Client: The site I'm asking about features a phenylalanine on a helix of the target, a pyridoxamine 5'-phosphate oxidase-like domain-containing protein from Enterococcus. The binder is a nanobody, numbered sequentially along its chain.

Target: MNAENMFKEMMAQQQEIALATSVEGQPNVRIVNFLYDPERKVVYFSTFKGNEKVAELQKNPKVSFTTVIKGDESDHVRVLKGIAKPSEQSLQDLAEAWVAKMPFYAEIIESGAEQLQVYEIGFDQATVISGMTFRENVAV

Starting nanobody: EVQLVESGGGLVQAGESLRLSCAASGSTSRFNMMGWYRQPPGKQREGVAAIFKHLPDFYAESVKGRFAISKANAKNTVYLQMNSLRPEDTAVYYCKVYASNTEYWGQGTQVTVSS

Predicted structure:
């Protein structure tokens, strides 16, 4: 198995991450949709400009996440040490890629893009998990 | 495989209210998106309001504060409450959903607001 190829495939196909933030030792977590950019090696997510995670990330940009598995699937990606920051890419800049992955994002872009801030998560390492025994680290 | 049926349209006077309903058949599964679009006479179809799985409800600027979208999960139905209607709200209103990555549209219901 090639863990790097599995990483790229899972990040291209899976649509949701459970994103963990922390402020002064207090964790918070929520599910967001995401888009992985293999050229820049970042994960994008968008969030409402007034959302509590915006204030949390201003205080502490360190994040962790896992992709969300569906049903009895086991394939997922974990990132323990991510850094989230506001992206210079707008939702409109990323529109084609978002809609290609998640067609319903066309509605978000058309009706609500002005209300959303795009964040990007940079990270150096991810863990790829498949089945009961496959667990490999990938340098990113 | 998902069928959508809109109802509740009609002719009303400016300032009155209407409530649109969109019933989805064949599934109790959650949708990634449920929403309303409208096509005014001679114009392109435009988004009105939407419910998303992981984002707050969205509204077109022209309807904020007047329209409210809601969902009854037990009935698999999405509603659009339209208050303080104006002549420019005249349009055919369409329900749309995404089940996974597949979009489904209703046939539309006419809303006409006379001055």
């Amino acid at each position: 198995m090639n863990a790097e190829n599995m990483f790229k495939e899972m990040m291209a196909q899976q649509q949701e991450i459970a994103l963990a933030t922390s402020v002064e030792g207090q964790p918070n977590v929520r599910i967001v949709n995401f888009l992985y950019d293999p050229e820049r090696k970042v994960v994008y997510f968008s969030t409402f400009k007034g959302n509590e995670k915006v204030a949390e990330l201003q205080k502490n940009p360190k994040v962790s996440f896992t992709t969300v598995i569906k049903g009895d699937e086991s394939d997922h990606v974990r990132v323990l040490k991510g850094i989230a920051k506001p992206s210079e890419q707008s939702l409109q800049d990323l529109a084609e890629a978002w809609v290609a992955k998640m067609p319903f994002y066309a509605e978000i872009i058309e009706s609500g893009a002005e209300q959303l801030q795009v964040y990007e998560i940079g990270f150096d390492q991810a863990t790829v998990i498949s089945g009961m025994t496959f667990r490999e680290n990938v340098a990113v | 495989e998902v069928q959508l049926v809109e109802s509740g349209g009609g002719l009303v006077q400016a300032g009155e209210s209407l409530r649109l309903s969109c019933a989805a058949s064949g599934s109790t599964s959650r949708f990634n998106m449920m929403g309303w679009y409208r096509q005014p006479p001679g114009k392109q179809r435009e988004g009105v309001a939407a419910i998303f799985k992981h984002l707050p409800d969205f509204y077109a600027e022209s309807v904020k504060g007047r329209f409210a979208i809601s969902k009854a999960n037990a009935k698999n139905t999405v509603y659009l409450q339209m208050n303080s209607l104006r002549p420019e709200d005249t349009a055919v209103y369409y329900c749309k959903v995404y089940a996974s990555n597949t979009e489904y549209w209703g046939q539309g219901t006419q809303v006409t607001v006379s001055s």

Consultant: That residue is the target's Phe104. Every structure and change in binding here is a prediction, not a measurement. Mutations are always in the binder, and the residues they contact are the target's. Each trial is compared with the current lead, initially your starting nanobody.

Client: Met33 in CDR1 grazes Phe104 and Glu107, while Phe58 in CDR2 lies against Phe48, Ile108, Gly112 and Leu116. Does M33L with F58L weaken or strengthen the grip?

Consultant: It is predicted to strengthen it, making this the current lead. Leu33 rests on Phe104 and Glu107, and Leu58 on Ser111 and Gly112. Closer packing at 33 may help, though the pair can't be separated.

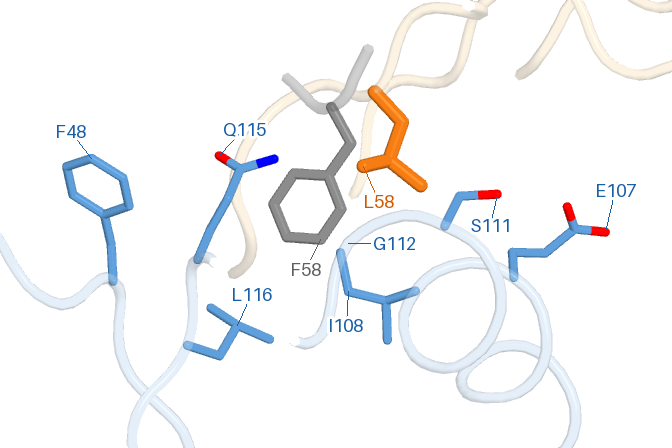
F58L near the target's Phe48, Ser111 and Gly112, with the old side chain gray, the new orange and target residues blue. Throughout, dashed lines are the polar contacts of just the one model drawn; some don't hold up in repeat predictions, and the text doesn't count them.

Client: Phe52 in CDR2 covers Phe104, Glu107 and Ile108. Asn101 in CDR3 touches Pro103 and hydrogen-bonds to Gln15 and the Lys101 backbone. Is F52I with N101D harmful or helpful?

Consultant: Harmful, by the prediction. Ile52 loses Glu107, and Asp101 keeps only Pro103. Aspartate lacks asparagine's hydrogen-bond donor, which may contribute, despite new contacts with the target's Asn33.

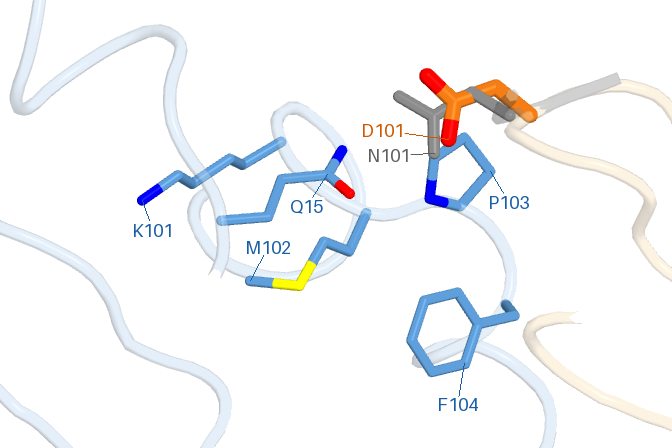
N101D beside the target's Gln15, Lys101 and Pro103.

Client: The binder's Lys53 in CDR2 forms a salt bridge with Glu16. Classify K53Q with N101D for me.

Consultant: Strongly affinity-reducing, as modelled. Gln53 only brushes Glu16, and Asp101 hardly reaches Gln15. Since the milder previous loss also includes N101D, the broken salt bridge is the likelier cause.

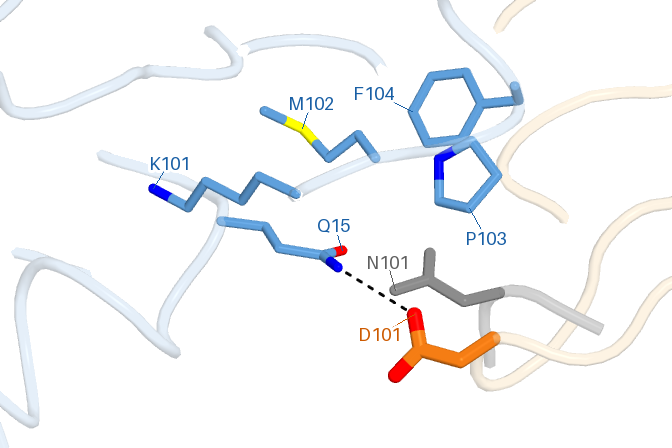
N101D with the target's Gln15 and Pro103.

Client: Leu33 meets Phe104 and Glu107, Lys53 pairs with Glu16, Pro56 touches Phe48 and Leu116, and Tyr98 covers Pro103 and Phe104. What do L33Y, K53R, P56I and Y98S do to the grip?

Consultant: They are expected to weaken it greatly, and no reliable binding arrangement emerges. Serine removes a ring suited to that greasy patch, but four simultaneous mutations obscure the cause.

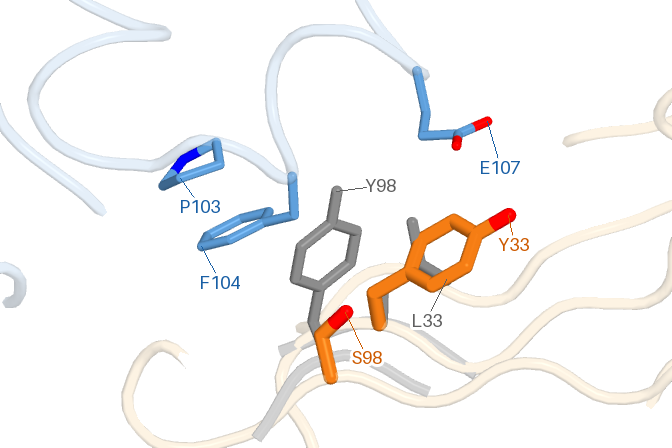
Y98S and L33Y laid onto the current lead's pose, near the target's Pro103, Phe104 and Glu107.

Client: Pro56 sits against Phe48 and Leu116, and Leu58 against Ser111 and Gly112. Would P56S with L58F hurt or help?

Consultant: It appears to hurt predicted binding. Ser56 keeps Phe48 but loses Leu116, while Phe58 reaches nothing new. A polar serine may suit this hydrophobic spot poorly.

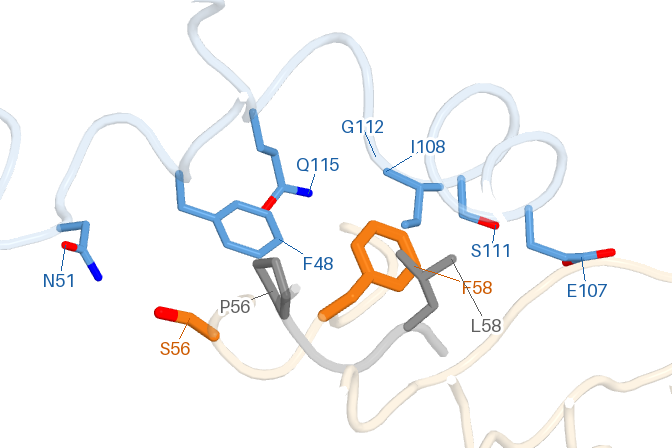
L58F and P56S near the target's Phe48, Ser111 and Gly112.

Client: In CDR2, His54 hydrogen-bonds to Glu16 and touches Ile31, while Leu55 nestles among Tyr105, Ile108 and Leu116. How would you classify H54D with L55I?

Consultant: As sharply affinity-reducing in the predictions, with the binder's placement uncertain. Aspartate would put a negative charge beside Glu16, and isoleucine's branching may fit differently.

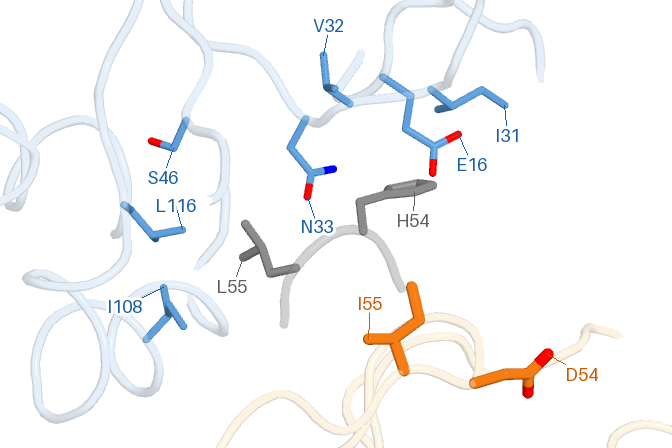
H54D and L55I laid onto the current lead's pose, near the target's Glu16, Ile31 and Ile108.

Client: Take that same Leu55, plus Tyr98 on Pro103 and Phe104. Does L55K with Y98F loosen or tighten the hold?

Consultant: The modelled hold is far looser, and no trustworthy complex forms. I suspect the cost of putting a charged lysine among hydrophobic side chains.

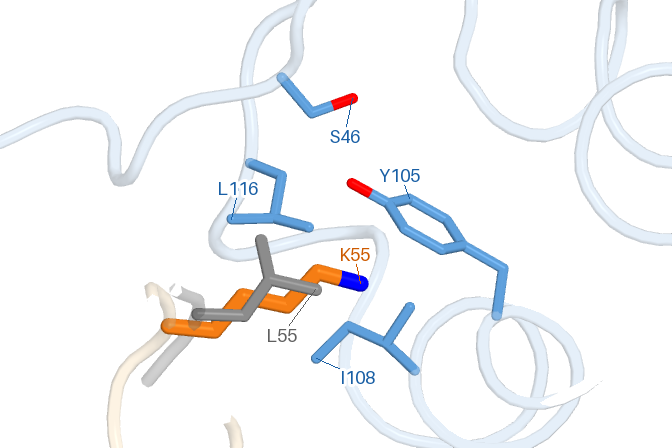
L55K laid onto the current lead's pose, near the target's Tyr105, Ile108 and Leu116.

Client: Leu33 and Phe52 both contact Phe104 and Glu107, with Phe52 also reaching Ile108. Is L33R with F52L harmful or helpful?

Consultant: Very harmful, the calculation suggests. It gives no dependable pose, so I can only guess that altering both disrupts the packing around Phe104.

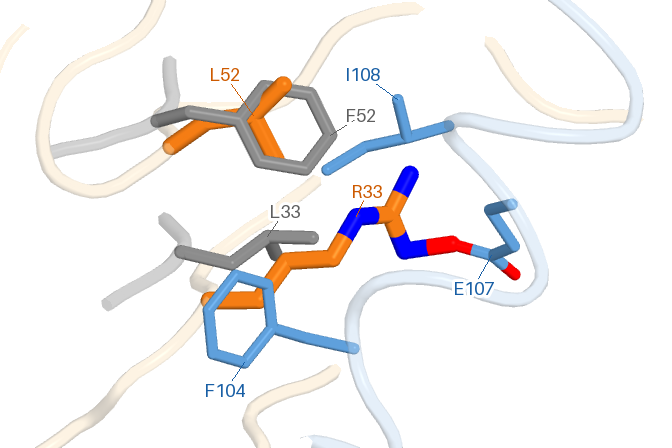
L33R and F52L near the target's Phe104, Glu107 and Ile108.

Client: Asn32 and Phe52 touch Phe104, Pro56 meets Phe48 and Leu116, and Asn101 bonds to Gln15 and Lys101. Classify N32Q, F52I, P56G and N101D together.

Consultant: Affinity-enhancing, as computed, so this becomes the current lead. Gln32 and Ile52 stay on Phe104, Asp101 keeps just Pro103, and Gly56 skims Phe48. The binder's Leu55 gains Phe48, and its Lys53 and His54 gain Asn33. F52I with N101D fares worse alone, so N32Q, P56G or both make the difference, perhaps because glycine lets CDR2 resettle.

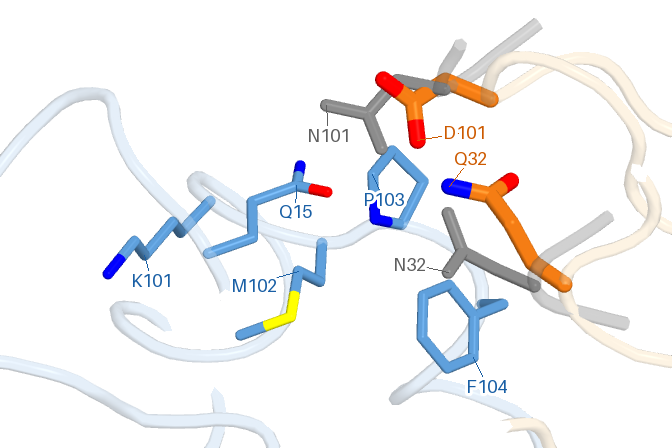
N101D and N32Q near the target's Gln15, Pro103 and Phe104.

Client: Asp57 hardly touches Phe48, and Glu103 in CDR3 lies near Glu107. Does D57L with E103K weaken or strengthen the grip?

Consultant: The predicted grip strengthens, and both mutations join the current lead. Leu57 remains peripheral, and Lys103 has no lasting contact. The gain plausibly comes from removing negative charge facing an acidic helix.

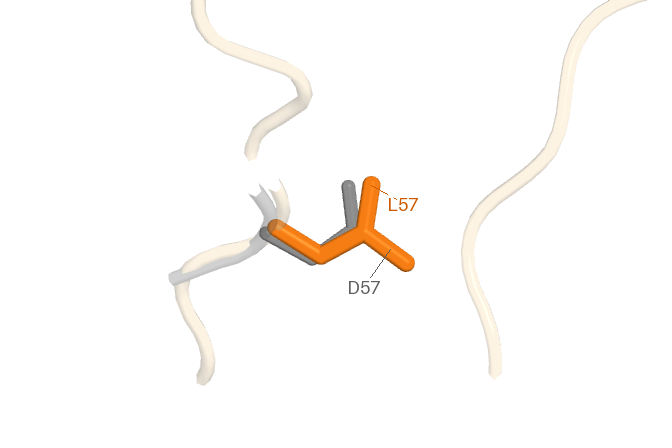
D57L, with no target residue close enough to draw.

Client: Leu57 grazes Phe48. Tyr98 now covers Pro103, Phe104 and Glu107, and hydrogen-bonds to that glutamate. Harmful or helpful: L57P with Y98W?

Consultant: Harmful, in the model. Both positions keep their contacts, but the binder's Leu33, Leu55 and Leu58 each lose one, though Leu58 gains Gln115. Proline may constrain the backbone awkwardly.

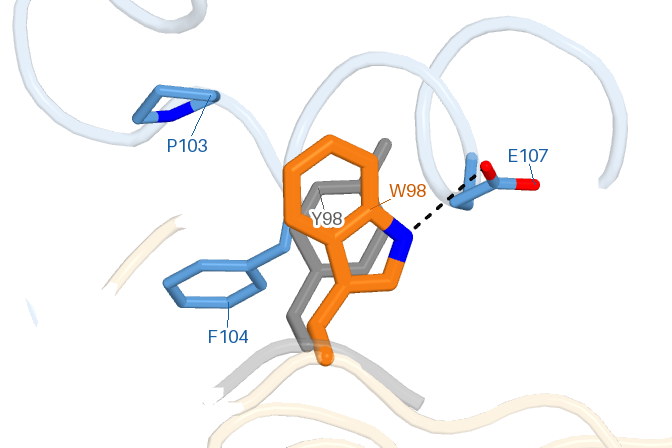
Y98W beside the target's Pro103, Phe104 and Glu107.

Client: Leu33 and Tyr98 flank Phe104, Lys53 engages Glu16 and Asn33, and Leu55 contacts Phe48, Ile108 and Leu116. Which class fits L33R, K53H, L55F and Y98R?

Consultant: Heavily affinity-reducing, by prediction, with no convincing docking. Histidine probably can't sustain the salt bridge, and two arginines replace hydrophobic packing, but no single cause stands out.

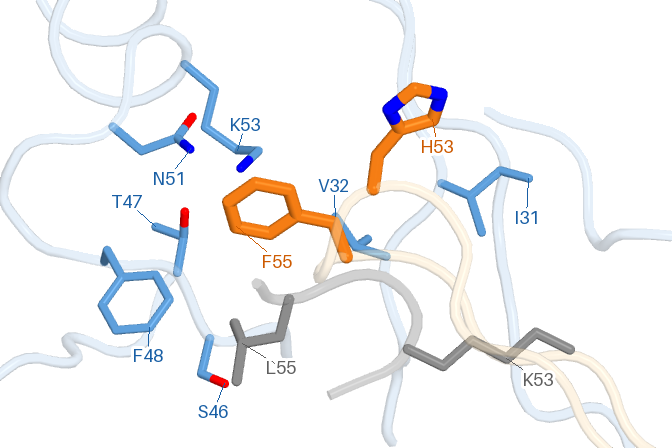
L55F and K53H near the target's Ile31, Ser46 and Phe48.

Client: Gly56 skims Phe48, and the backbone of Tyr59 hydrogen-bonds to Gln115. How does G56L with Y59L affect the hold?

Consultant: It should weaken it severely, going by the model, which cannot place the binder with confidence. Leucine may be too bulky at 56, or Tyr59 may support the loop.

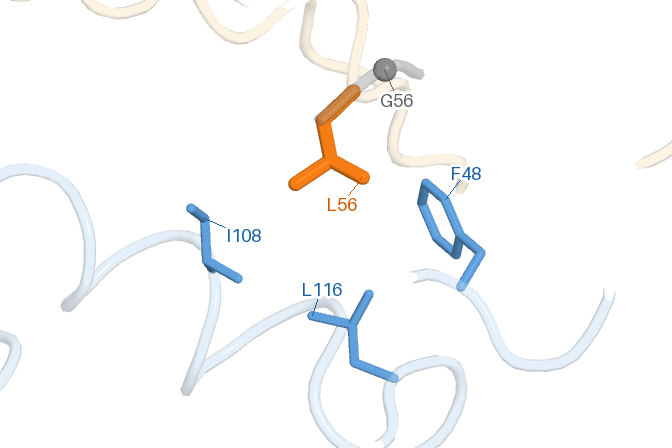
G56L near the target's Phe48, Ile108 and Leu116.

Client: Leu33 rests on Phe104 and Glu107. His54 hydrogen-bonds to Glu16 and lies along Ile31, Val32 and Asn33. Does L33R with H54L hurt or help?

Consultant: It hurts predicted binding badly. Arg33 gains a salt bridge with Glu107 but leaves Phe104. Leu54 touches only Glu16 and Ile31 and cannot hydrogen-bond, while the binder's Lys53 and Tyr98 each lose a hydrogen bond. The new ion pair apparently can't compensate.

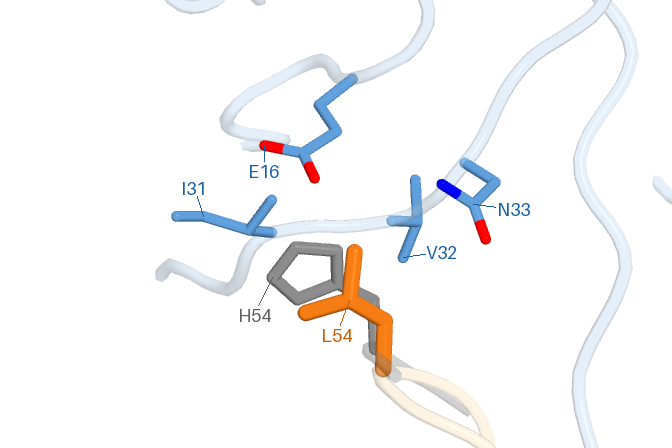
H54L beside the target's Glu16, Ile31, Val32 and Asn33.

Client: Leu58 contacts Phe48, Ser111 and Gly112, and Asp101 touches Pro103. Classify L58A with D101L.

Consultant: Markedly affinity-reducing, as computed. Leu101 keeps Pro103, but Ala58 scarcely reaches Phe48 and loses the helix, probably leaving a gap.

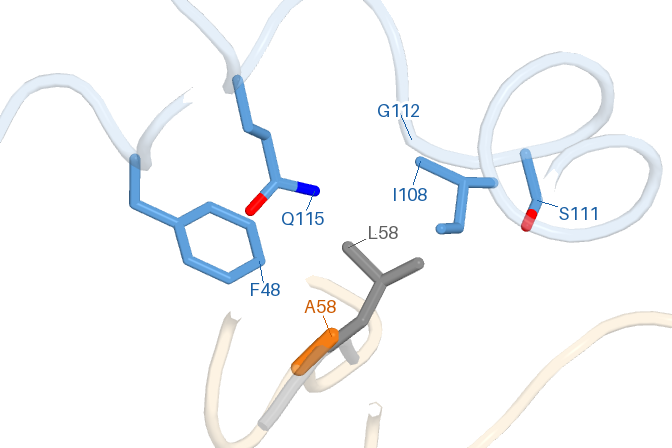
L58A near the target's Phe48, Ser111 and Gly112.

Client: With that same Leu58, and Tyr98 bonded to Glu107, does L58Y with Y98F weaken or strengthen the grip?

Consultant: Neither: the predicted grip is essentially unchanged, so the current lead stays. Tyr58 adds Gln115 and a hydrogen bond to the Ser111 backbone. Phe98 keeps its packing but loses the Glu107 bond, so the effects may cancel.

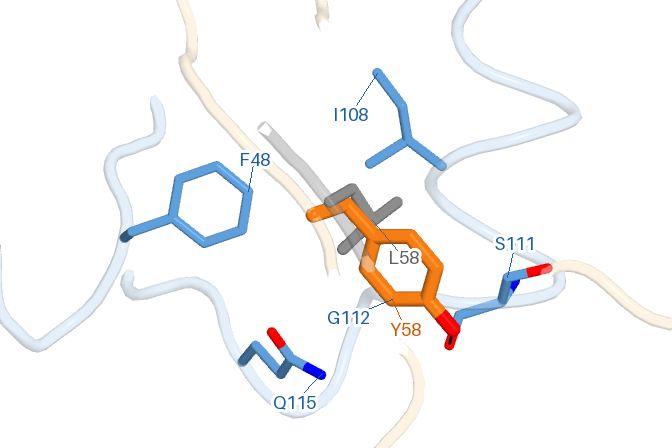
L58Y near the target's Phe48, Ser111 and Gln115.

Client: Leu33 meets Phe104 and Glu107, and Leu58 spans Phe48, Ser111 and Gly112. Is L33Y with L58W harmful or helpful?

Consultant: Helpful, by the prediction, and it becomes the current lead. Tyr33 keeps both partners and Trp58 extends to Gln115, although the binder's Leu55 loses Phe48 and Leu116. The rings may cover more surface, but neither earns the credit alone.

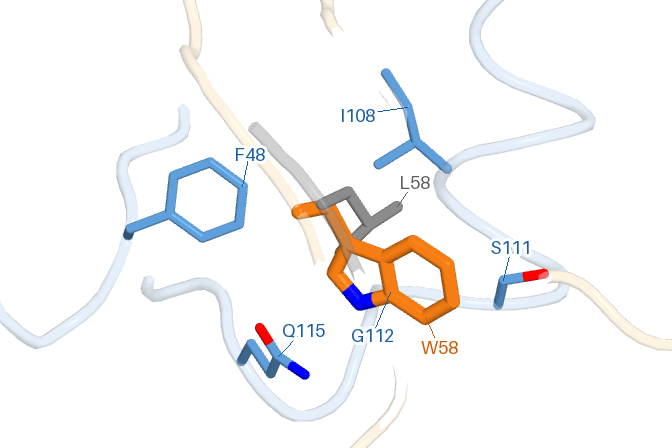
L58W near the target's Phe48, Ser111, Gly112 and Gln115.

Client: Leu57 brushes Phe48, and Tyr98 covers Pro103 and Phe104 while bonding to Glu107. How do you classify L57I with Y98W?

Consultant: Neutral for modelled affinity, so neither is kept. Both preserve their contacts, and the binder's Trp58 adds a bond to the Ser111 backbone. Tryptophan seems tolerated at 98, which casts suspicion on the earlier L57P.

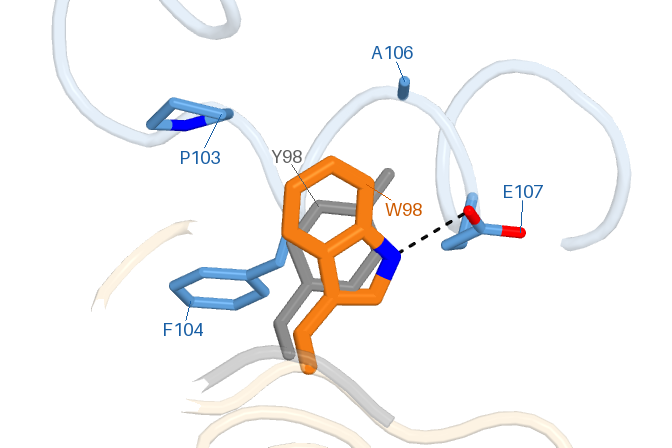
Y98W near the target's Pro103, Phe104 and Glu107.

Client: Which design is best overall?

Consultant: The current lead, carrying N32Q, M33Y, F52I, P56G, D57L, F58W, N101D and E103K. It is predicted to bind far better than the start, with a confidently modelled interface.

Final nanobody: EVQLVESGGGLVQAGESLRLSCAASGSTSRFQYMGWYRQPPGKQREGVAAIIKHLGLWYAESVKGRFAISKANAKNTVYLQMNSLRPEDTAVYYCKVYASDTKYWGQGTQVTVSS

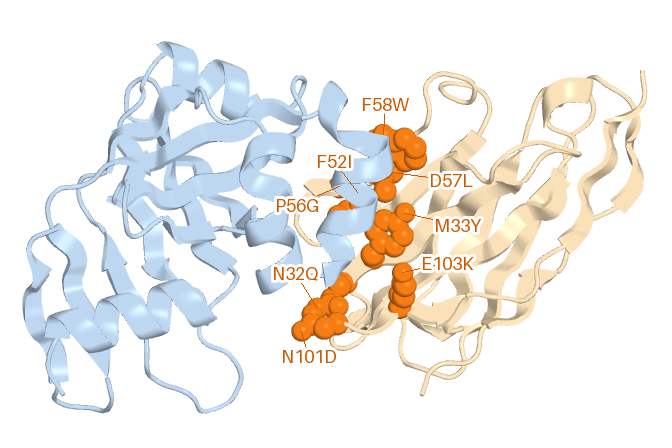
The final complex, with the target pale blue, the binder pale orange and side chains that differ from the start as orange spheres.

Client: So what does this target want?

Consultant: The predictions favor surrounding its Phe104 with the binder's Gln32, Tyr33, Ile52 and an aromatic ring at 98. Its Glu107 suits hydrogen bonds from Tyr37 and Tyr98 and a salt bridge from Lys96, and its Glu16 suits Lys53 and His54. They also favor Leu55 against the target's Ile108, glycine at 56, and a substantial side chain at 58, here tryptophan, spanning Phe48 to Gln115.

Most mutations come in groups, so the warnings are inferences. Avoid replacing the binder's Lys53 or His54, and avoid arginine at 33, charge at 55, bulk at 56, alanine at 58, and acidic residues at 57 and 103.